Scientist: The target is an ankyrin repeat domain-containing protein from a Chloroflexota bacterium: MIQQLADDAMAGDAETVRRLLASLMLASDYTNEGWTALHPAVANGRVETARMLLRAGAAADARTGDAGSEQRRNKTPLALLAVEDRTGEGGTPVSPEVDSAMRALLREYGAS

The starting minibinder is: SKEAKAQKLENLKASVQAIESDDPDVKEAAEEAVELIDQLIDIVMEGGPGALMKFMDQAEKVLAAFKELMRLYSQ

Predicted complex (target, then binder):
């Protein structure tokens, strides 16, 4: 399957490339805090990356594990997005437009 | 593994390099896509803290470059 996706990219199909990149992200080792690849994509406002991952089968409602800061433990991607809004300028800011798009995307794939 | 991921990206790069066109805009877009894919391979092979976020940032660039290449190639 993954090898066939790489071979099909020779045809120049942007969707095939998207699927390849998402599959490589999903195959990455997760953080020792139990984050899936979807969690950092959402936390950092990466809407296109989150969409790629969700189309590739990422679980929209997966929770982070018990390790790490209290604000980030046991959080769904949607819940984690709310935490990022409260950090202000300490990291990558999430604009109101990005926040709205990310919430709509997550709900499209079944998040609460 | 790192090596398996890098090989799949090498295959993608080879596919871009195989594109034939006399259009200088297509040639330039293909060269840009190749460079961005090489940087993504470097991120995979380097690994380390923050590698996943670096991968995500670079992958968005690779996808954008690939879309632009296909847009130019198809016009």
């Amino acid at each position: 399957m993954i090898q066939q996706l790489a071979d099909d990219a020779m045809a120049g199909d942007a969707e095939t490339v998207r699927r390849l990149l998402a599959s490589l992200m999903l195959a990455s080792d997760y953080t020792n805090e139990g984050w899936t690849a979807l969690h950092p994509a959402v936390a950092n406002g990466r809407v296109e990356t989150a969409r790629m991952l969700l189309r590739a089968g990422a679980a929209a409602d997966a929770r982070t594990g018990d390790a790490g800061s209290e604000q980030r433990r046991n959080k769904t991607p949607l819940a984690l997005l709310a935490v990022e809004d409260r950090t202000g300028e300490g990291g990558t800011p999430v604009s109101p437009e990005v926040d709205s798009a990310m919430r709509a995307l997550l709900r499209e794939y079944g998040a609460s | 593994s790192k090596e398996a991921k890098a090989q799949k990206l090498e295959n993608l790069k080879a596919s871009v390099q195989a594109i034939e066109s006399d259009d200088p805009d297509v040639k330039e877009a293909a060269e840009e896509a190749v460079e961005l894919i090489d940087q993504l391979i470097d991120i995979v092979m380097e690994g380390g803290p923050g590698a996943l976020m670096k991968f995500m940032d670079q992958a968005e660039k690779v996808l954008a470059a690939f879309k632009e290449l296909m847009r130019l190639y198809s016009q």

All structures and binding effects here are predicted, not measured.

What happens with the binder edits L to A at position 52 and L to Q at position 63?

Colleague: Predicted affinity falls, so the start remains our reference. Binder L63 rests against target R18 and M52, while L52 only grazes the target. The mutant has no reliable pose, so its contacts are unknown.

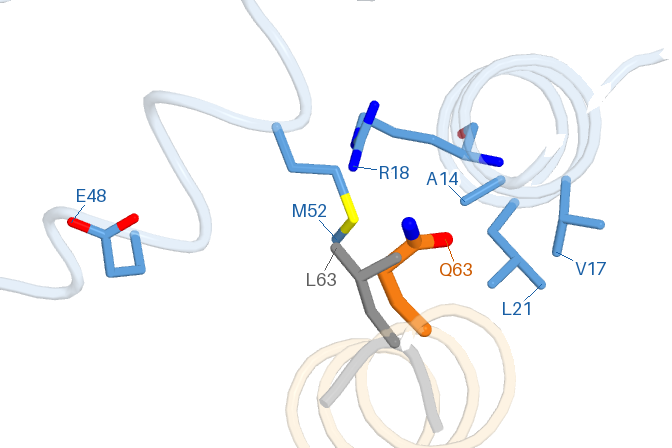
L to Q at position 63 near target R18 and M52, with the old side chain gray, the new orange and target residues blue. In every panel, a dashed line is a polar contact in that particular model; the discussion ignores those that don't recur across predictions.

Scientist: How about K to L at position 5, M to K at 53 and F to A at 66?

Colleague: This mutant is predicted to bind far more weakly and cannot be placed confidently. In the reference, binder K5 hydrogen-bonds to target S28, M53 meets target N44, and F66 covers target A14 and V17. Alanine may leave that nonpolar patch bare.

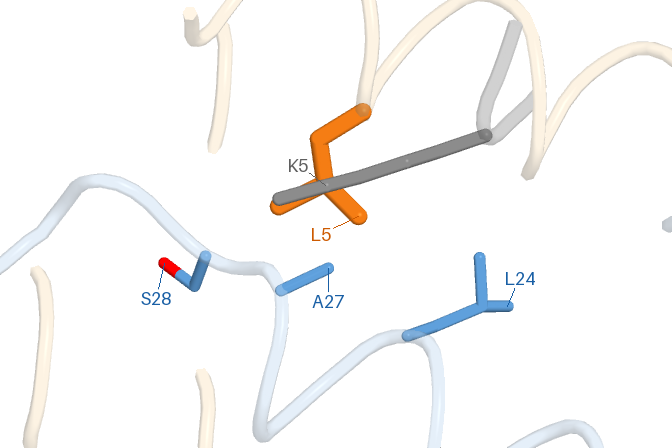
K to L at position 5, beside target L24, A27 and S28.

Scientist: And L to W at position 40 with M to S at 53?

Colleague: Predicted affinity falls sharply, leaving no dependable pose. Binder L40 only brushes target L21, but tryptophan may crowd its surroundings, and serine may not reach target N44.

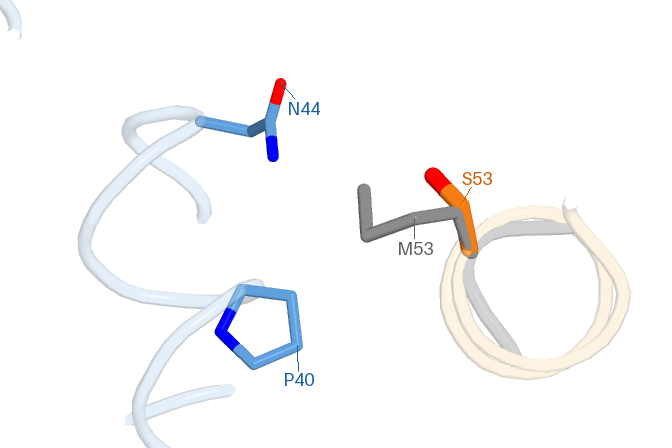
M to S at position 53, overlaid on the reference pose near target P40 and N44.

Scientist: What about K to Y at position 8, L to Y at 52 and M to Y at 56?

Colleague: Binding is predicted to be much weaker, with the pose uncertain. Flexible binder M56 nestles among target M25, A37, A41 and T49, where a rigid ring may not fit.

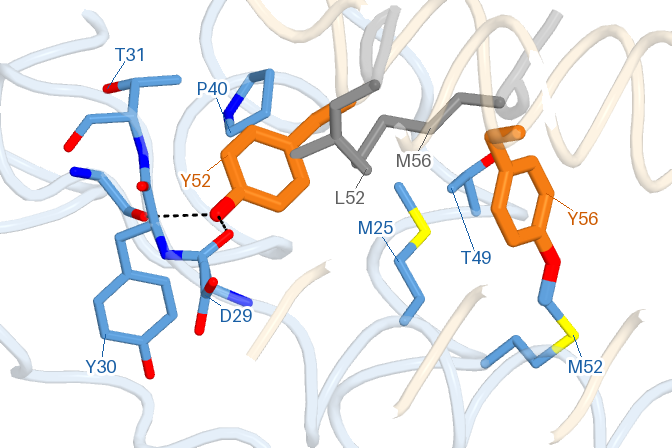
L to Y at position 52 and M to Y at 56, near target M25, P40 and T49.

Scientist: And M to L at position 53 with D to F at 57?

Colleague: The mutant is predicted to bind more tightly and becomes the reference. Binder L53 keeps the contact with target N44, and L52 settles against target M25. Position 57 trades its salt bridge with target R46 for packing, plausibly because aromatic rings pair well with arginine.

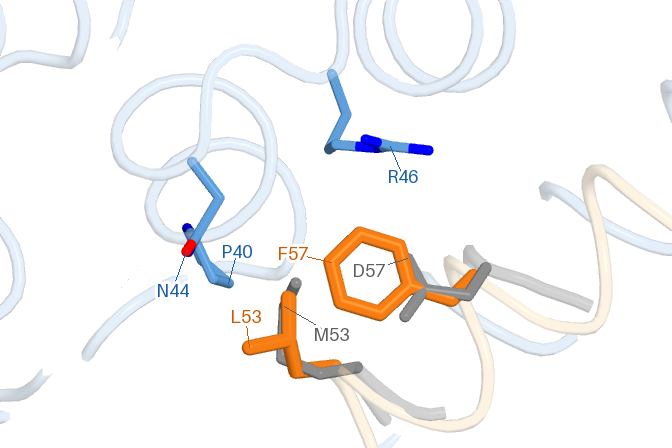
M to L at position 53 and D to F at 57, beside target N44 and R46.

Scientist: What follows from F to Y at position 57 and F to L at 66?

Colleague: Predicted affinity falls. Binder Y57 still lies against target R46, but L66 keeps target V17 while losing A14, suggesting leucine covers too little.

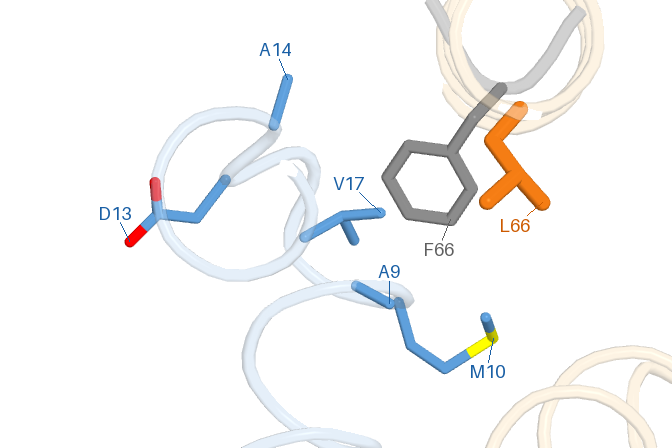
F to L at position 66, near target A14 and V17.

Scientist: How about S to L at position 15, V to K at 34 and F to D at 57?

Colleague: It is predicted to bind more weakly. Binder L15 reaches target A6, and K34 makes no lasting contact. Binder D57 regains its salt bridge to target R46 as E60 loses its own, so the acids may compete.

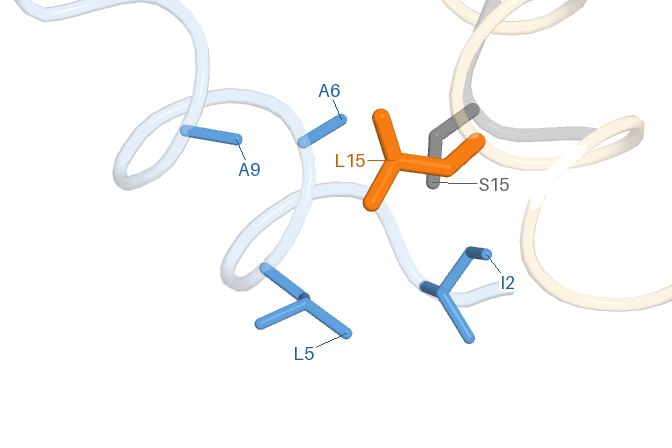
S to L at position 15, beside target L5 and A6.

Scientist: And L to I at position 9, L to F at 52 and M to L at 56?

Colleague: Predicted affinity drops. Binder I9 retains target L24, and F52 adds target Y30 and P40. Binder L56 gains target R46 but loses M25 and A37, perhaps lacking methionine's reach.

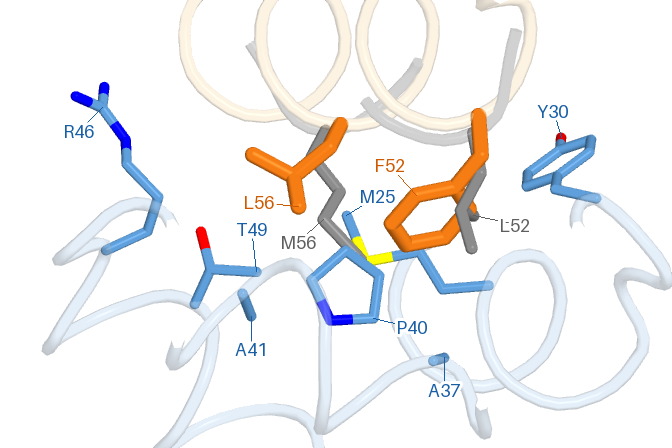
M to L at position 56 and L to F at 52, near target M25, Y30 and A37.

Scientist: What about V to F at position 44, L to Q at 52 and F to Y at 66?

Colleague: Predicted affinity rises, giving a new reference. Binder Q52 meets target Y30 and P40 and hydrogen-bonds to the backbone of W35. Binder Y66 keeps the ring's packing and bonds to target A9's backbone, while F44 merely skims target Y30. The new hydrogen bonds may help, though no edit is isolated.

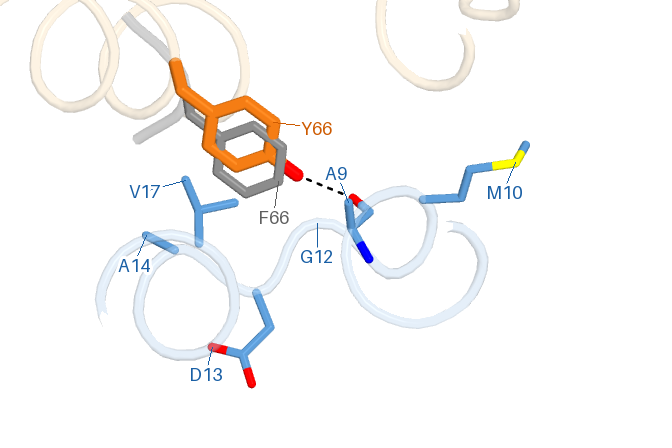
F to Y at position 66, near target A9, A14 and V17.

Scientist: And Q to A at position 7 with V to L at 62?

Colleague: Predicted affinity is essentially unchanged, and the reference stays. Position 7 has no stable target contact, and binder L62 fits closer against target L21 without evident benefit.

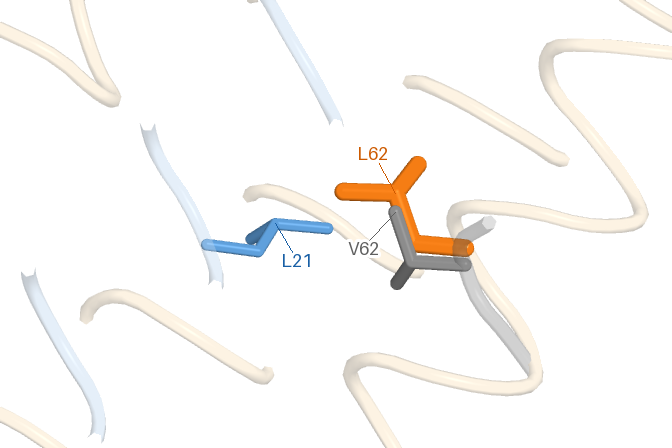
V to L at position 62, beside target L21.

Scientist: How do E to D at position 60, K to D at 67 and M to Y at 70 fare?

Colleague: Predicted affinity falls steeply, and no trustworthy pose emerges. Binder E60 forms a salt bridge with target R46 and a hydrogen bond with T49, which shorter aspartate may miss. That, or crowding where binder M70 meets target G12, could outweigh removing K67's repulsion with target R18.

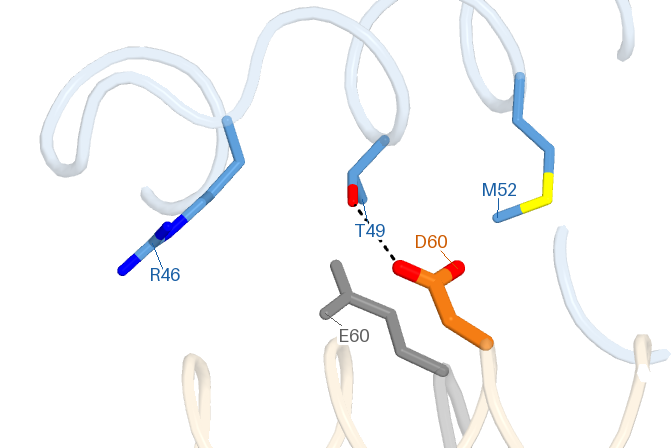
E to D at position 60, near target R46 and T49.

Scientist: And K to D at position 5, S to L at 15 and A to W at 51?

Colleague: The mutant is predicted to bind much more weakly. Position 5 loses its hydrogen bond to target A27's backbone, while L15 adds target A6. Binder W51 bonds to target Y30's backbone but may displace Q52, which loses target Y30, W35 and P40.

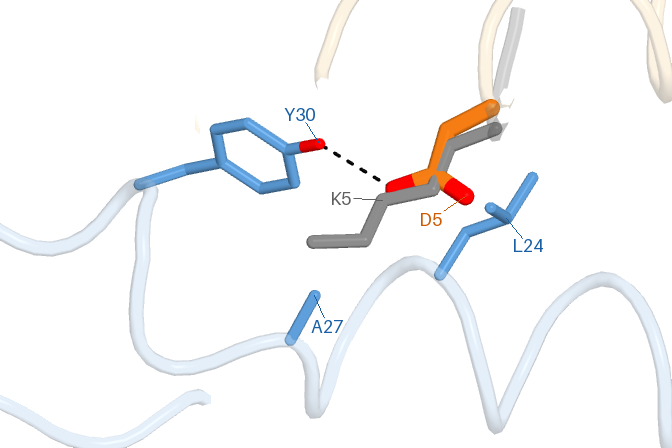
K to D at position 5, near target L24 and A27.

Scientist: What about Q to S at position 52 with L to Q at 63?

Colleague: Predicted affinity falls. Binder S52 bonds to the target backbone at D29 instead of W35 and loses P40, perhaps being too short. Binder Q63 keeps target R18 and adds M52, so lost packing there is no explanation.

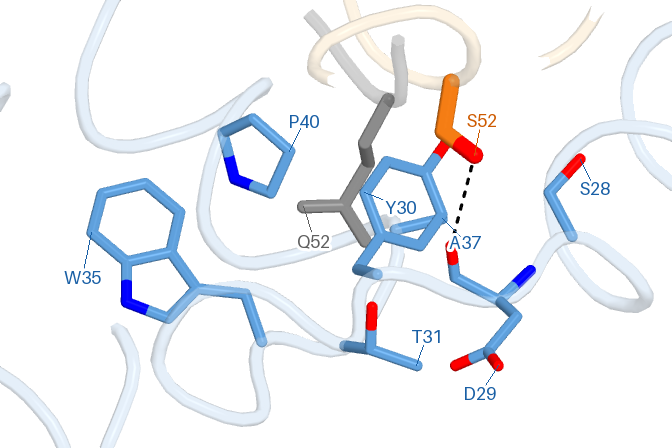
Q to S at position 52, near target D29, W35 and P40.

Scientist: And K to A at position 8, Q to L at 52 and F to M at 55?

Colleague: Far weaker binding is predicted. Binder A8 scarcely reaches target L20, L52 cannot make glutamine's bond to target W35, and M55 keeps target L24 but loses M25. Each loss may contribute.

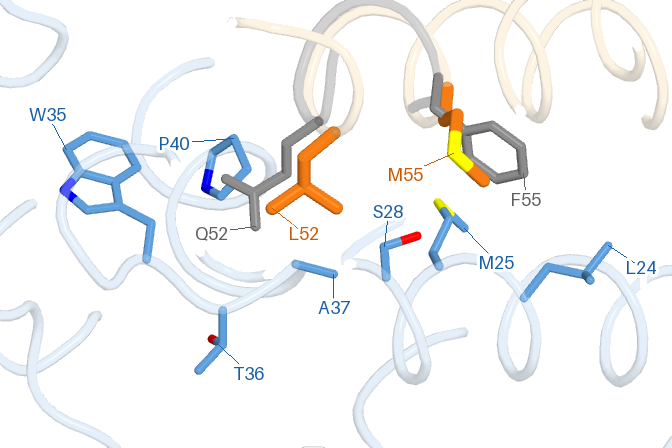
Q to L at position 52 and F to M at 55, near target L24, M25 and W35.

Scientist: How about K to E at position 8, E to R at 46 and K to I at 67?

Colleague: This mutant is predicted to bind more tightly and becomes the reference. Binder E8 still lies against target L20, and the binder's own R46 has no persistent target contact. Binder I67 removes a positive charge near target R18, which may outweigh Y66 losing target A9 and A14.

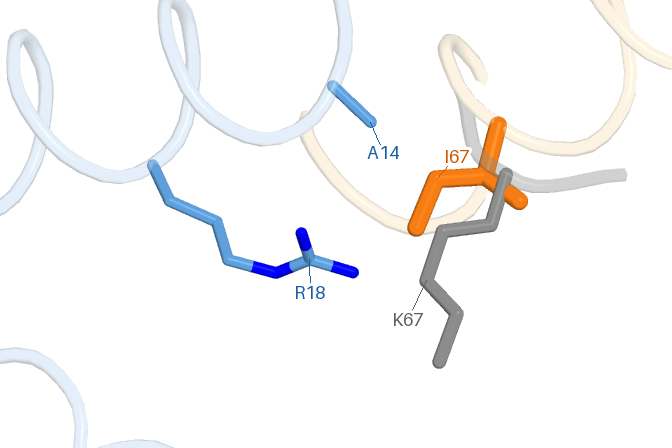
K to I at position 67, beside target A14 and R18.

Scientist: And A to L at position 6, Q to E at 17 and V to K at 34?

Colleague: Predicted affinity falls greatly, and the binder sits differently. None of these positions steadily touches the target before or after, so their contacts don't explain it.

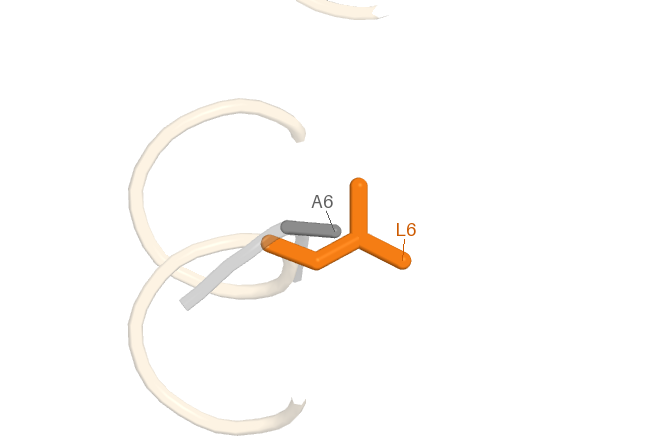
A to L at position 6, with the reference binder overlaid on the new pose.

Scientist: Which design is best overall?

Colleague: The reference carrying E8, F44, R46, Q52, L53, F57, Y66 and I67, predicted to bind far more tightly than the start: SKEAKAQELENLKASVQAIESDDPDVKEAAEEAVELIDQLIDIFMRGGPGAQLKFMFQAEKVLAAYIELMRLYSQ

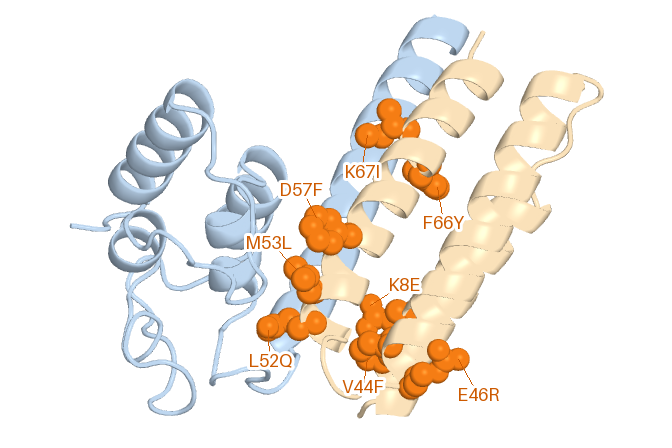
The final complex, with the target pale blue, the binder pale orange and changed side chains as orange spheres.

Scientist: What does this target want from a binder?

Colleague: Edits came in groups, so individual preferences are inferences. The predictions favor nonpolar packing along target V17, L20, L21, L24 and M25, supplied by binder L9 and L12 on helix 1 and F55, M56, A59 and L63 on helix 3. Around target R46, they favor phenylalanine at binder position 57 and glutamate at 60. They also favor glutamine at 52 to reach the target backbone, an aromatic ring at 66 and an uncharged residue at 67. They argue against smaller side chains at 52, 55, 60 or 66, replacing flexible M56, bulk at 51 and an acid at 57.